# Designing a minibinder against phospholipase A2: a substitution-by-substitution walkthrough

The target is phospholipase A2 from Sarcopterygii, and the binder is an 85-residue minibinder.

Target sequence: MKLLTCLATIYVLAVAMVHGNMFQYGSMIYVTTRRNILTDYNSYGCYCGTSGRGQPIDATDRCCQKHDCCYERLIAQGCKPKTETYKFHLKQGGISCIASTRKRCEKLICCDLAAALCFRRASKSYKKSNHYYSSSKCTGTKPQC

Starting binder sequence: DDEDVDDRELVKFFRIFLAGAIRQAYEYLKGGDNDKARKLASAIKEFAVEFFASFSKGNNEERERATLAFTAAMNSFEGRMLQIQ

Predicted complex (target, then binder):
């Protein structure tokens, strides 16, 4: 019963909601890969949704390592990825990265789009067994951005 | 307008993400994989909390009330998953 109440509350708030970086990123990933960020990518490998250490374990994990680097560059410019909002446009040709001069931190959409397309390219080598990968297995030299 | 993505599509994606994740958490419980169920419940809470961070653009009183109700619901959900042995 409380779970159903939680779902109804989330749904009502989602109808009224505006934006969120994690929500927009998850939407972009779903459109490009048909995978759910919560069940398929969060805590994947050594870099997806985790602290990031050692060598990435596969192509999907490398996508996350590159995404972390992209965010680090924007953070160094003063952007706050968890609280910055952006809009993306789903056109018949796909999602475009709008490198607008309006706001520097809207470039977060370019980081997220690059990661989503990277995940799609890596889809053949995605392994469910690498979801919830143990961080103790994350060894080796962390790649440079 | 720059409304290429319909607000209904955004709500649909949000519903798919959370409903799918919550369903998967219960599937883990049914299969006896309590550790994965607990980890997924925590991830669902983190995702929802980040969603509420973007809600700060609304009326402060409405935002605070919604945040309190949502946080309580998500804490109850996570607490139930953490109690599974």
């Amino acid at each position: 019963m409380k779970l159903l109440t939680c779902l109804a509350t989330i749904y009502v708030l989602a109808v009224a909601m505006v934006h969120g970086n994690m929500f927009q990123y998850g939407s972009m990933i779903y459109v490009t890969t048909r995978r759910n960020i919560l069940t398929d990518y969060n805590s994947y490998g050594c870099y997806c949704g985790t602290s990031g250490r050692g060598q990435p374990i596969d192509a999907t994990d490398r996508c996350c390592q590159k995404h972390d680097c992209c965010y680090e560059r924007l953070i160094a410019q003063g952007c706050k990825p968890k609280t910055e909002t952006y809009k993306f446009h789903l056109k018949q040709g796909g999602i475009s990265c709008i490198a607008s001069t309006r706001k520097r931190c809207e470039k977060l959409i370019c980081c997220d789009l690059a990661a989503a397309l990277c995940f799609r390219r890596a889809s053949k080598s995605y392994k469910k067994s690498n979801h919830y990968y143990s961080s103790s297995k994350c060894t080796g030299t962390k790649p440079q951005c | 307008d720059d409304e290429d993505v319909d607000d209904r599509e955004l709500v649909k994606f949000f519903r798919i993400f959370l409903a799918g994740a919550i369903r998967q958490a219960y599937e883990y419980l049914k299969g006896g994989d309590n550790d994965k169920a607990r980890k997924l419940a925590s991830a669902i809470k983190e995702f929802a909390v980040e969603f509420f961070a973007s809600f700060s653009k609304g009326n402060n009183e409405e935002r605070e009330r919604a945040t309190l109700a949502f946080t309580a619901a998500m804490n109850s959900f996570e607490g139930r998953m953490l109690q599974i042995q």

Every structure and outcome below is computed, not measured: the complexes are predicted models, and each change was judged on its modelled interface.

## Round 1: A43D

A43 sat on the binder's helix 2, where its small methyl side chain only grazed the target's L38 and N42. The substitution put a negatively charged, hydrogen-bonding side chain there.

In silico, the A43D variant's affinity improved over the starting design, so D43 was carried forward. The new side chain hydrogen-bonded to the target's N42 and Y132 and also rested against Y132. The binder shifted in the model, and Y28 and K36 gained hydrogen bonds to H131. A likely reason is that this polar patch offers partners that alanine could not use.

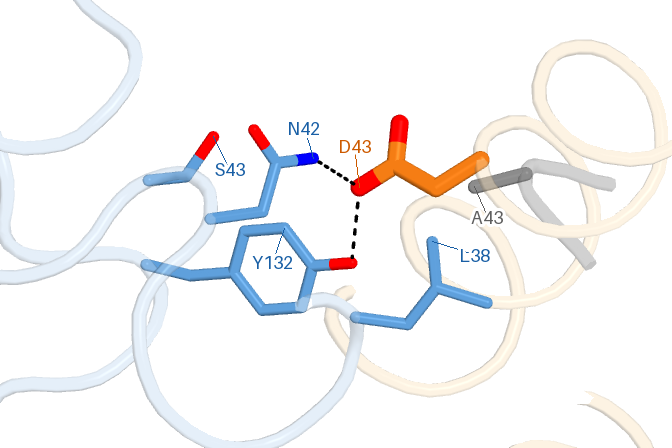
Close-up of A43D, with the old side chain in gray, the new one in orange and the target's L38, N42, S43 and Y132 in blue; the old binder is laid onto the new pose. Here and below, any dashes link polar atoms that lie close in one sampled model; only those that persist from model to model count as bonds in the text.

## Round 2: L10F

L10, on helix 1, made only slight contact with the target's F23. Phenylalanine is larger and aromatic, but still hydrophobic.

For the L10F variant, the modelled interface with the target was predicted to bind no differently, and L10 stayed in the working design. F10 reached V18 instead, and after a shift in pose, I22, F52 and F55 picked up contacts with L3, I10 and A14. The extra contacts did not translate into a predicted gain, and the model does not show why.

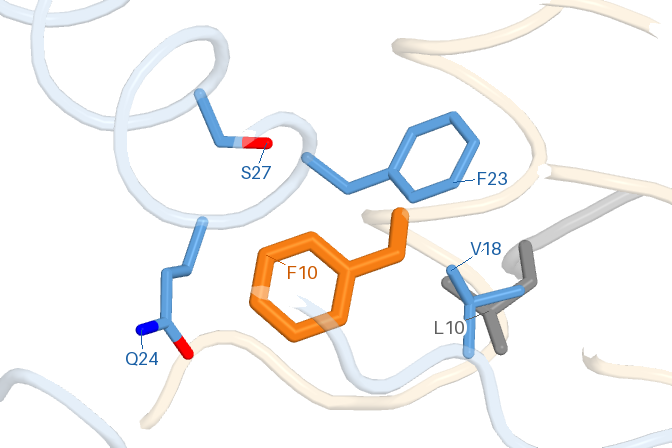
Close-up of L10F, with the target's V18, F23, Q24 and S27 and the old binder laid onto the new pose.

## Round 3: F17H

F17, on helix 1, lay against the target's G26, Y30 and N36, while its backbone hydrogen-bonded to N36. Histidine keeps an aromatic ring but is smaller and more polar.

Predicted affinity for the F17H variant stayed the same, so F17 was kept. H17 still touched Y30 and N36 and preserved the backbone hydrogen bond, but lost G26. Nearby, F13 moved from Y30 and V31 to F23 and G26. The retained contacts probably explain why so little changed.

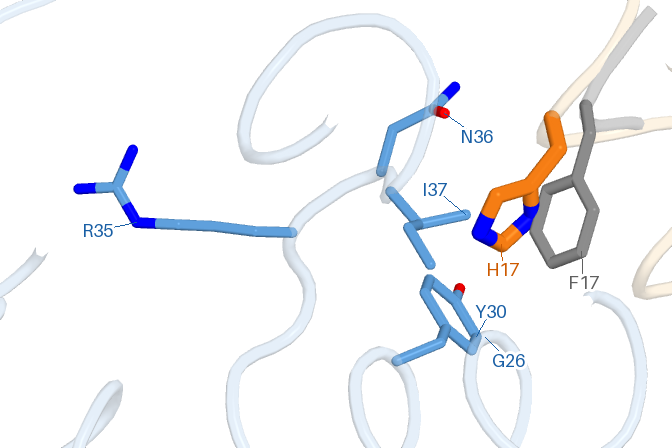
Close-up of F17H, with the target's G26, Y30, R35, N36 and I37 and the old binder laid onto the new pose.

## Round 4: G20T

G20, on helix 1, lightly touched the target's N36 and T39. Threonine adds a branched side chain with a hydroxyl group.

The binder bearing G20T was predicted to underperform the working design, which kept its glycine. T20 made the same faint contacts as before, while the hydrogen bonds from Y28 and K36 to H131 disappeared. The added bulk may have been unwelcome so close to the target, though the local contacts alone do not prove it.

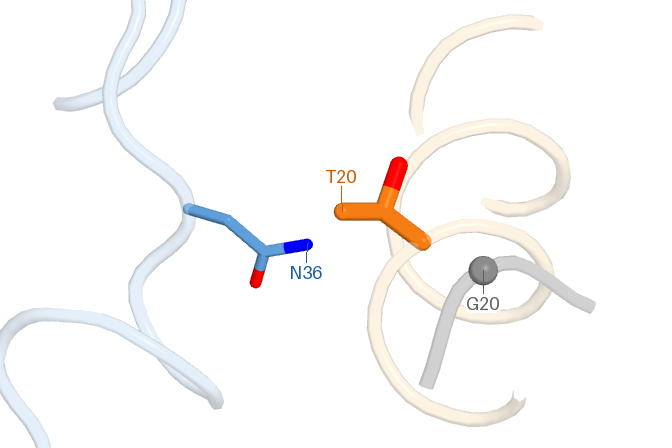
Close-up of G20T, with the target's N36 and the old binder laid onto the new pose.

## Round 5: L10I

Position 10 came up again, with L10 still only skimming F23. Isoleucine is the same size as leucine but branches closer to the backbone.

Relative to the working design, L10I was expected to make the binder an equivalent binder of the target, and L10 remained. I10 sat against both V18 and F23 after a small shift. Swapping one hydrophobic side chain for another of equal size probably altered too little to matter.

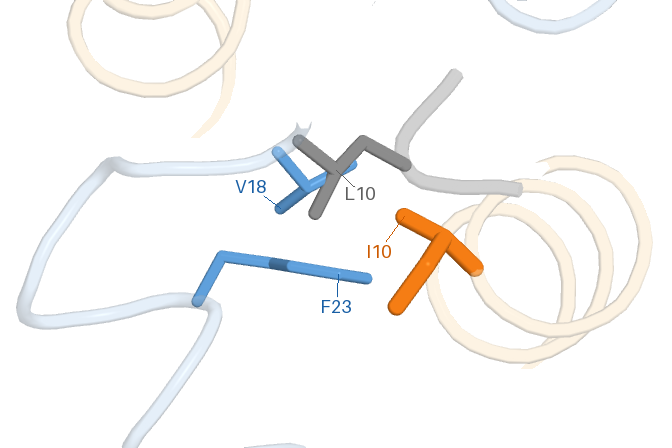
Close-up of L10I, with the target's V18 and F23 and the old binder laid onto the new pose.

## Round 6: F17M

This round returned to F17, which was in contact with G26, Y30 and N36. Methionine replaces the rigid ring with a flexible, unbranched hydrophobic chain.

In silico, the F17M variant's affinity improved over the working design, and M17 was carried forward. M17 held Y30 and N36 and kept the backbone hydrogen bond to N36. Elsewhere, E9 reached K91 and F13 gained F23 and G26, while K36 lost its hydrogen bond to H131. Methionine's flexibility may suit this site better than a rigid ring.

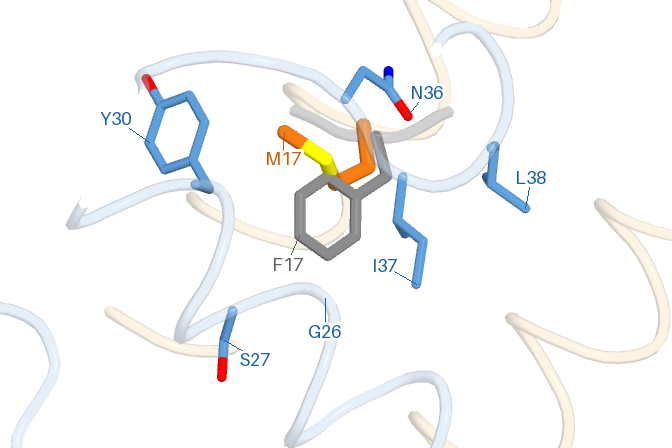
Close-up of F17M, with the target's G26, S27, Y30, N36, I37 and L38.

## Round 7: E46Q

E46, on helix 2, had no lasting contact with the target. Glutamine is similar in size but lacks the negative charge.

For the E46Q variant, the interface with the target was predicted to bind no differently, and E46 stayed. Q46 made no lasting contact either, so removing the charge had little to act on directly.

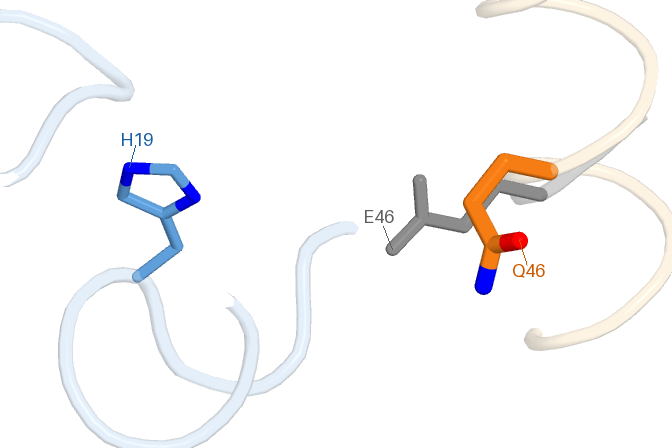
Close-up of E46Q, with the target's H19.

## Round 8: M17V

M17 now lay against Y30 and N36, with its backbone hydrogen-bonded to N36. Valine is also hydrophobic, but shorter and branched.

Predicted affinity for the M17V variant went down, so M17 was retained. V17 kept N36 and the backbone hydrogen bond and gained L38, but lost Y30; E9 also lost K91. The shorter side chain probably could not cover the ground that methionine did.

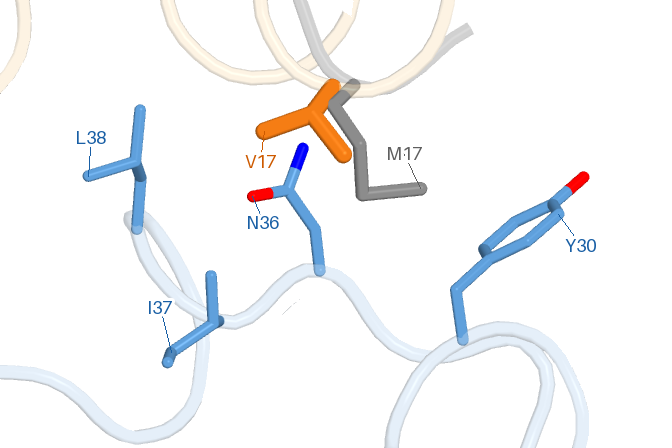
Close-up of M17V, with the target's Y30, N36, I37 and L38.

## Round 9: F52L

F52, on helix 2, had no stable target contact in the working design. Leucine is smaller and lacks the aromatic ring.

The binder bearing F52L was predicted to underperform the working design, and F52 was kept. L52 touched nothing on the target consistently either, but the pose shifted: M17 swapped Y30 for G26, and E9 lost K91. The effect therefore looks indirect, perhaps because losing the bulky ring changed how the binder sat.

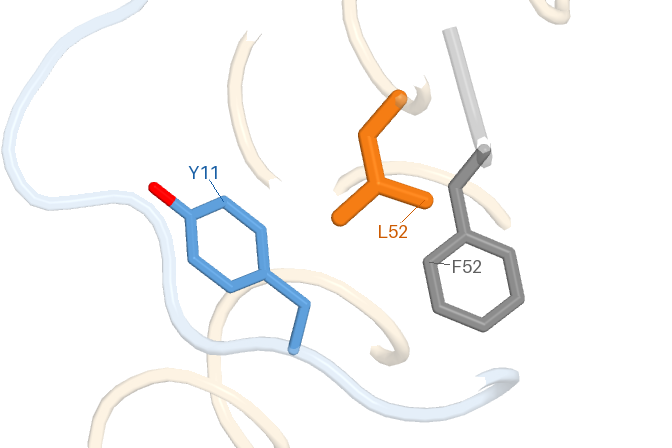
Close-up of F52L, with the target's Y11.

## Round 10: M17E/A21L/A53T/N75I

Four substitutions arrived together. On helix 1, M17 touched Y30 and N36, and A21 touched L38. On helix 2, A53 had no steady contact, and on helix 3, N75 lay against L3. The changes brought a charge to 17, more bulk to 21, a hydroxyl to 53 and a hydrophobic side chain to 75.

Relative to the working design, M17E/A21L/A53T/N75I was predicted to make the binder a much poorer binder of the target, and none was adopted. The model could not place the variant reliably, so there are no new contacts to interpret. A charge at hydrophobic position 17 is a plausible contributor, but the four effects cannot be separated.

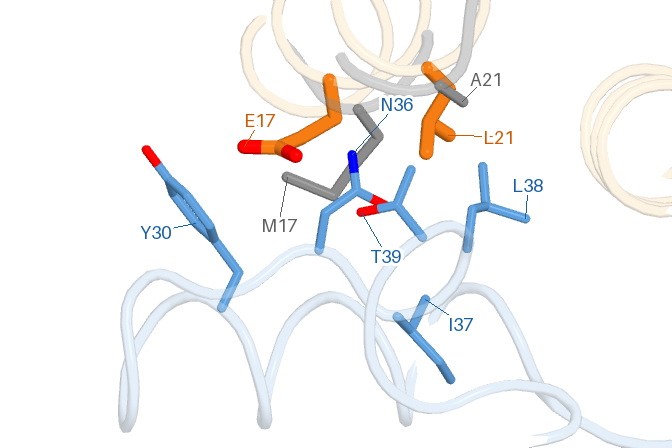
Close-up of M17E and A21L, with the target's Y30, N36, I37, L38 and T39 and the variant laid onto the earlier design's pose.

## Round 11: M17Y/Q24S/F47Y/F52L

Here, M17 again touched Y30 and N36. Q24, also on helix 1, rested on T39 and hydrogen-bonded to K128. On helix 2, F47 lay against M22, F23 and L38, while F52 had no steady contact.

In silico, the M17Y/Q24S/F47Y/F52L variant's affinity declined sharply relative to the working design, which stayed unchanged. Y17 gained G26, including a hydrogen bond to its backbone, and Y47 kept all its neighbors. S24, however, lost K128, and E9, L10 and F13 gave up contacts with K91 and F23. Serine's shorter side chain may account for the loss at K128; F52L had also been unfavorable alone, but the rest cannot be assigned.

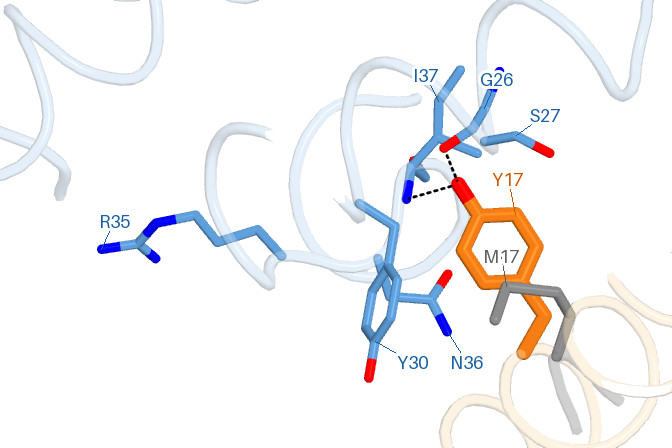
Close-up of M17Y, with the target's G26, S27, Y30, R35, N36 and I37 and the old binder laid onto the new pose.

## Round 12: G20A/K39M/D43P/N75F

G20 grazed N36 and T39 from helix 1. On helix 2, K39 lay against Y132 and D43 hydrogen-bonded to N42 and Y132. N75, on helix 3, touched L3.

For the G20A/K39M/D43P/N75F variant, the interface was predicted to bind worse, and all four original residues stayed. A20 and M39 kept their predecessors' contacts, but P43 merely touched N42 and F75 lost L3. Proline cannot replace aspartate's side-chain hydrogen bonds, which may have contributed, though the set does not isolate it.

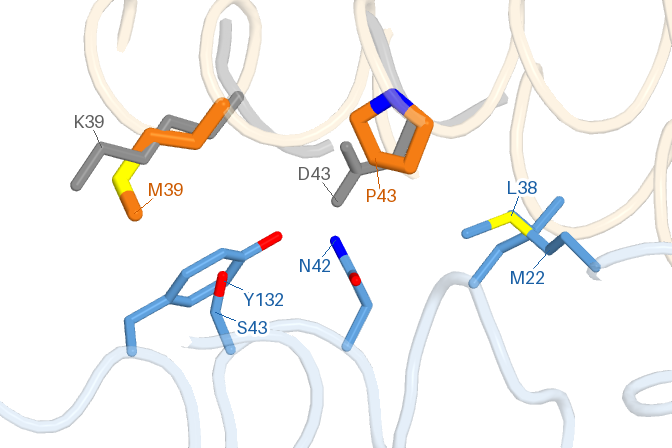
Close-up of D43P and K39M, with the target's M22, L38, N42, S43 and Y132.

## Round 13: Y28P/K36Q/I44M/E50L

Y28, on helix 1, touched H131 and Y132 and hydrogen-bonded to H131. The other three sat on helix 2: K36 against Y132, I44 barely reaching L38, and E50 against M22, with hydrogen bonds to the backbone of M22 and F23.

Predicted affinity for the Y28P/K36Q/I44M/E50L variant went down by a wide margin, and nothing was adopted. No dependable pose emerged, so the new contacts are unknown. Leucine at 50 cannot make glutamate's side-chain hydrogen bonds, and proline often disrupts helices; either could have contributed.

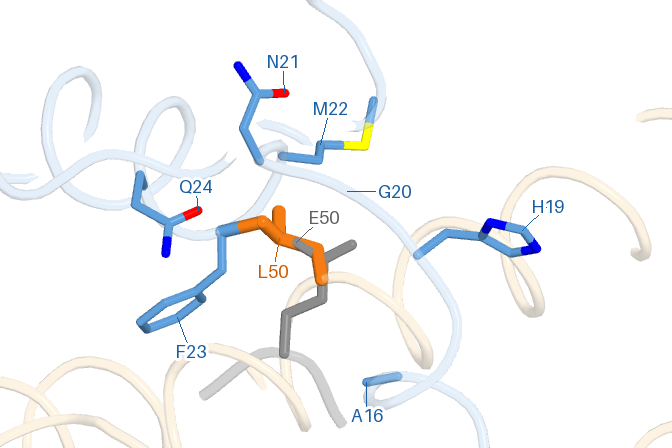
Close-up of E50L, with the target's A16, H19, G20, N21, M22, F23 and Q24.

## Round 14: S54T

S54, on helix 2, made only marginal contact with the target's F23. Threonine keeps the hydroxyl and adds a methyl group.

The binder bearing S54T was predicted to outperform the working design, and T54 was carried forward. T54 hydrogen-bonded to N21 and sat against F23. After a shift, M17 gained G26 and E46 gained M22, while F13 traded F23, G26 and S27 for V31. Threonine's mix of polar and hydrophobic character probably suits a spot between N21 and F23.

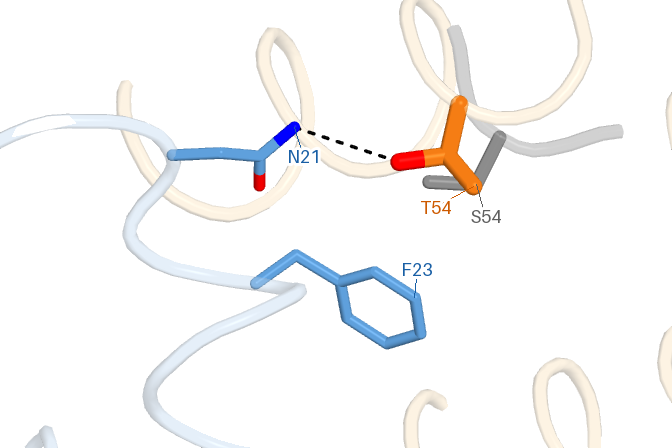
Close-up of S54T, with the target's N21 and F23.

## Round 15: F14Y

F14, on helix 1, lay against the target's F23. Tyrosine keeps the ring and adds a hydroxyl.

Relative to the working design, F14Y was predicted to make the binder a poorer binder of the target, so F14 stayed. Y14 still touched F23, and Y28 and E50 even gained hydrogen bonds, but E46 lost M22 and F47 lost I37. The added hydroxyl found no target partner, which may be part of the cost.

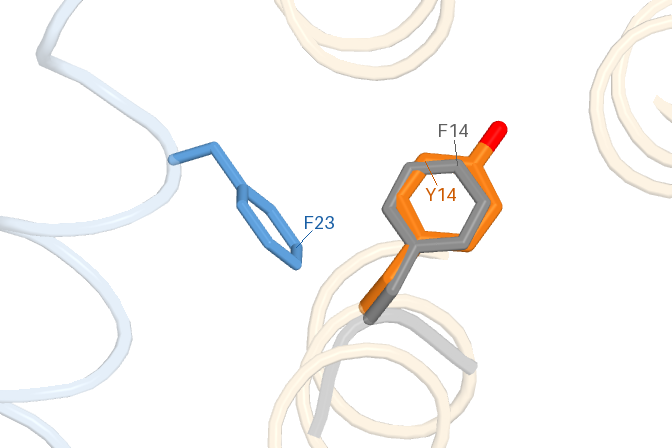
Close-up of F14Y, with the target's F23.

## Round 16: L10F/F13L/L18A/E50S

On helix 1, L10 touched F23, F13 touched Y30 and V31, and L18 had no steady contact. On helix 2, E50 lay against N21, M22 and K82 and formed a salt bridge with K82.

In silico, the L10F/F13L/L18A/E50S variant's affinity improved over the working design, and all four were carried forward. F10 now reached F23, S27, F88 and L90, and L13 added L90. S50 gave up the salt bridge but hydrogen-bonded to the backbone of G20, M22 and F23. D6 gained a hydrogen bond to H89, while L40 and D43 lost theirs to Y132. The wider hydrophobic contact may have helped, but only L10F had been tried alone, without a predicted gain, so the credit cannot be divided.

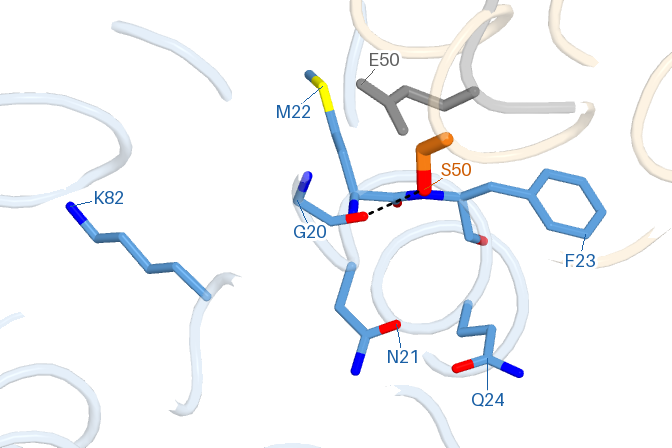
Close-up of E50S, with the target's G20, N21, M22, F23, Q24 and K82.

## Round 17: G31N

G31, at the end of the list of helix 1 changes, had no steady target contact. Asparagine adds a polar side chain.

For the G31N variant, the interface with the target was predicted to bind no differently, and G31 stayed. N31 also touched nothing consistently. V49 gained V15, and S50 and T54 gained hydrogen bonds to Q24, but these changes brought no predicted benefit.

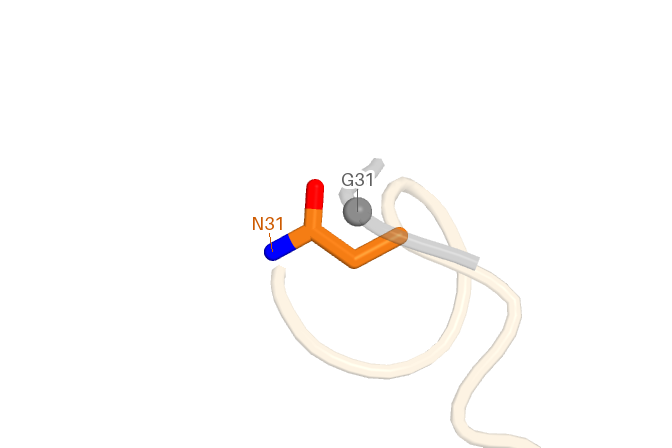
Close-up of G31N, with no target residue close enough to be drawn.

## The final design

The best design was the one from round 16, carrying L10F, F13L, F17M, L18A, A43D, E50S and S54T. It was predicted to bind far better than the start.

Final binder sequence: DDEDVDDREFVKLFRIMAAGAIRQAYEYLKGGDNDKARKLASDIKEFAVSFFATFSKGNNEERERATLAFTAAMNSFEGRMLQIQ

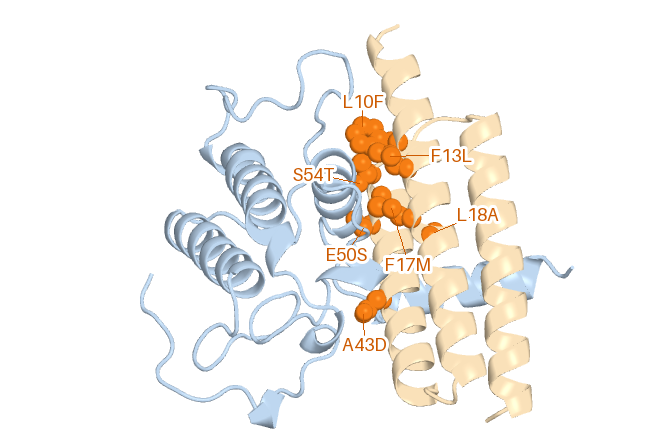
The whole final complex, with the target in pale blue, the binder in pale orange and the side chains that differ from the start as orange spheres.

## What this target wants from a binder

The predictions favor a hydrophobic core on helices 1 and 2. In the final model, F10, L13, F14, M17 and F47 cover the target's F23, Y30, V31, L38 and L90, among others. Position 17 favors a flexible hydrophobic side chain: methionine beat phenylalanine, histidine only matched phenylalanine, and valine fell behind methionine. Glutamate and tyrosine appeared there only in losing sets, so their own effects remain uncertain. At 14, plain phenylalanine was preferred to tyrosine.

Around that core, the predictions favor small or polar side chains that can hydrogen-bond: D43 to N42, T54 near N21 and F23, and possibly S50 to the backbone of G20, M22 and F23. D43 and T54 were favored on their own; S50 came with three other changes.

What to avoid is bulk at G20, where threonine was unfavorable alone and alanine appeared in a losing set, and trimming F52, which mattered despite having no steady target contact of its own. Position 10 tolerated several hydrophobic side chains, with phenylalanine helpful only as part of a set. Changes at 46 and 31, away from steady contacts when tested, made no predicted difference.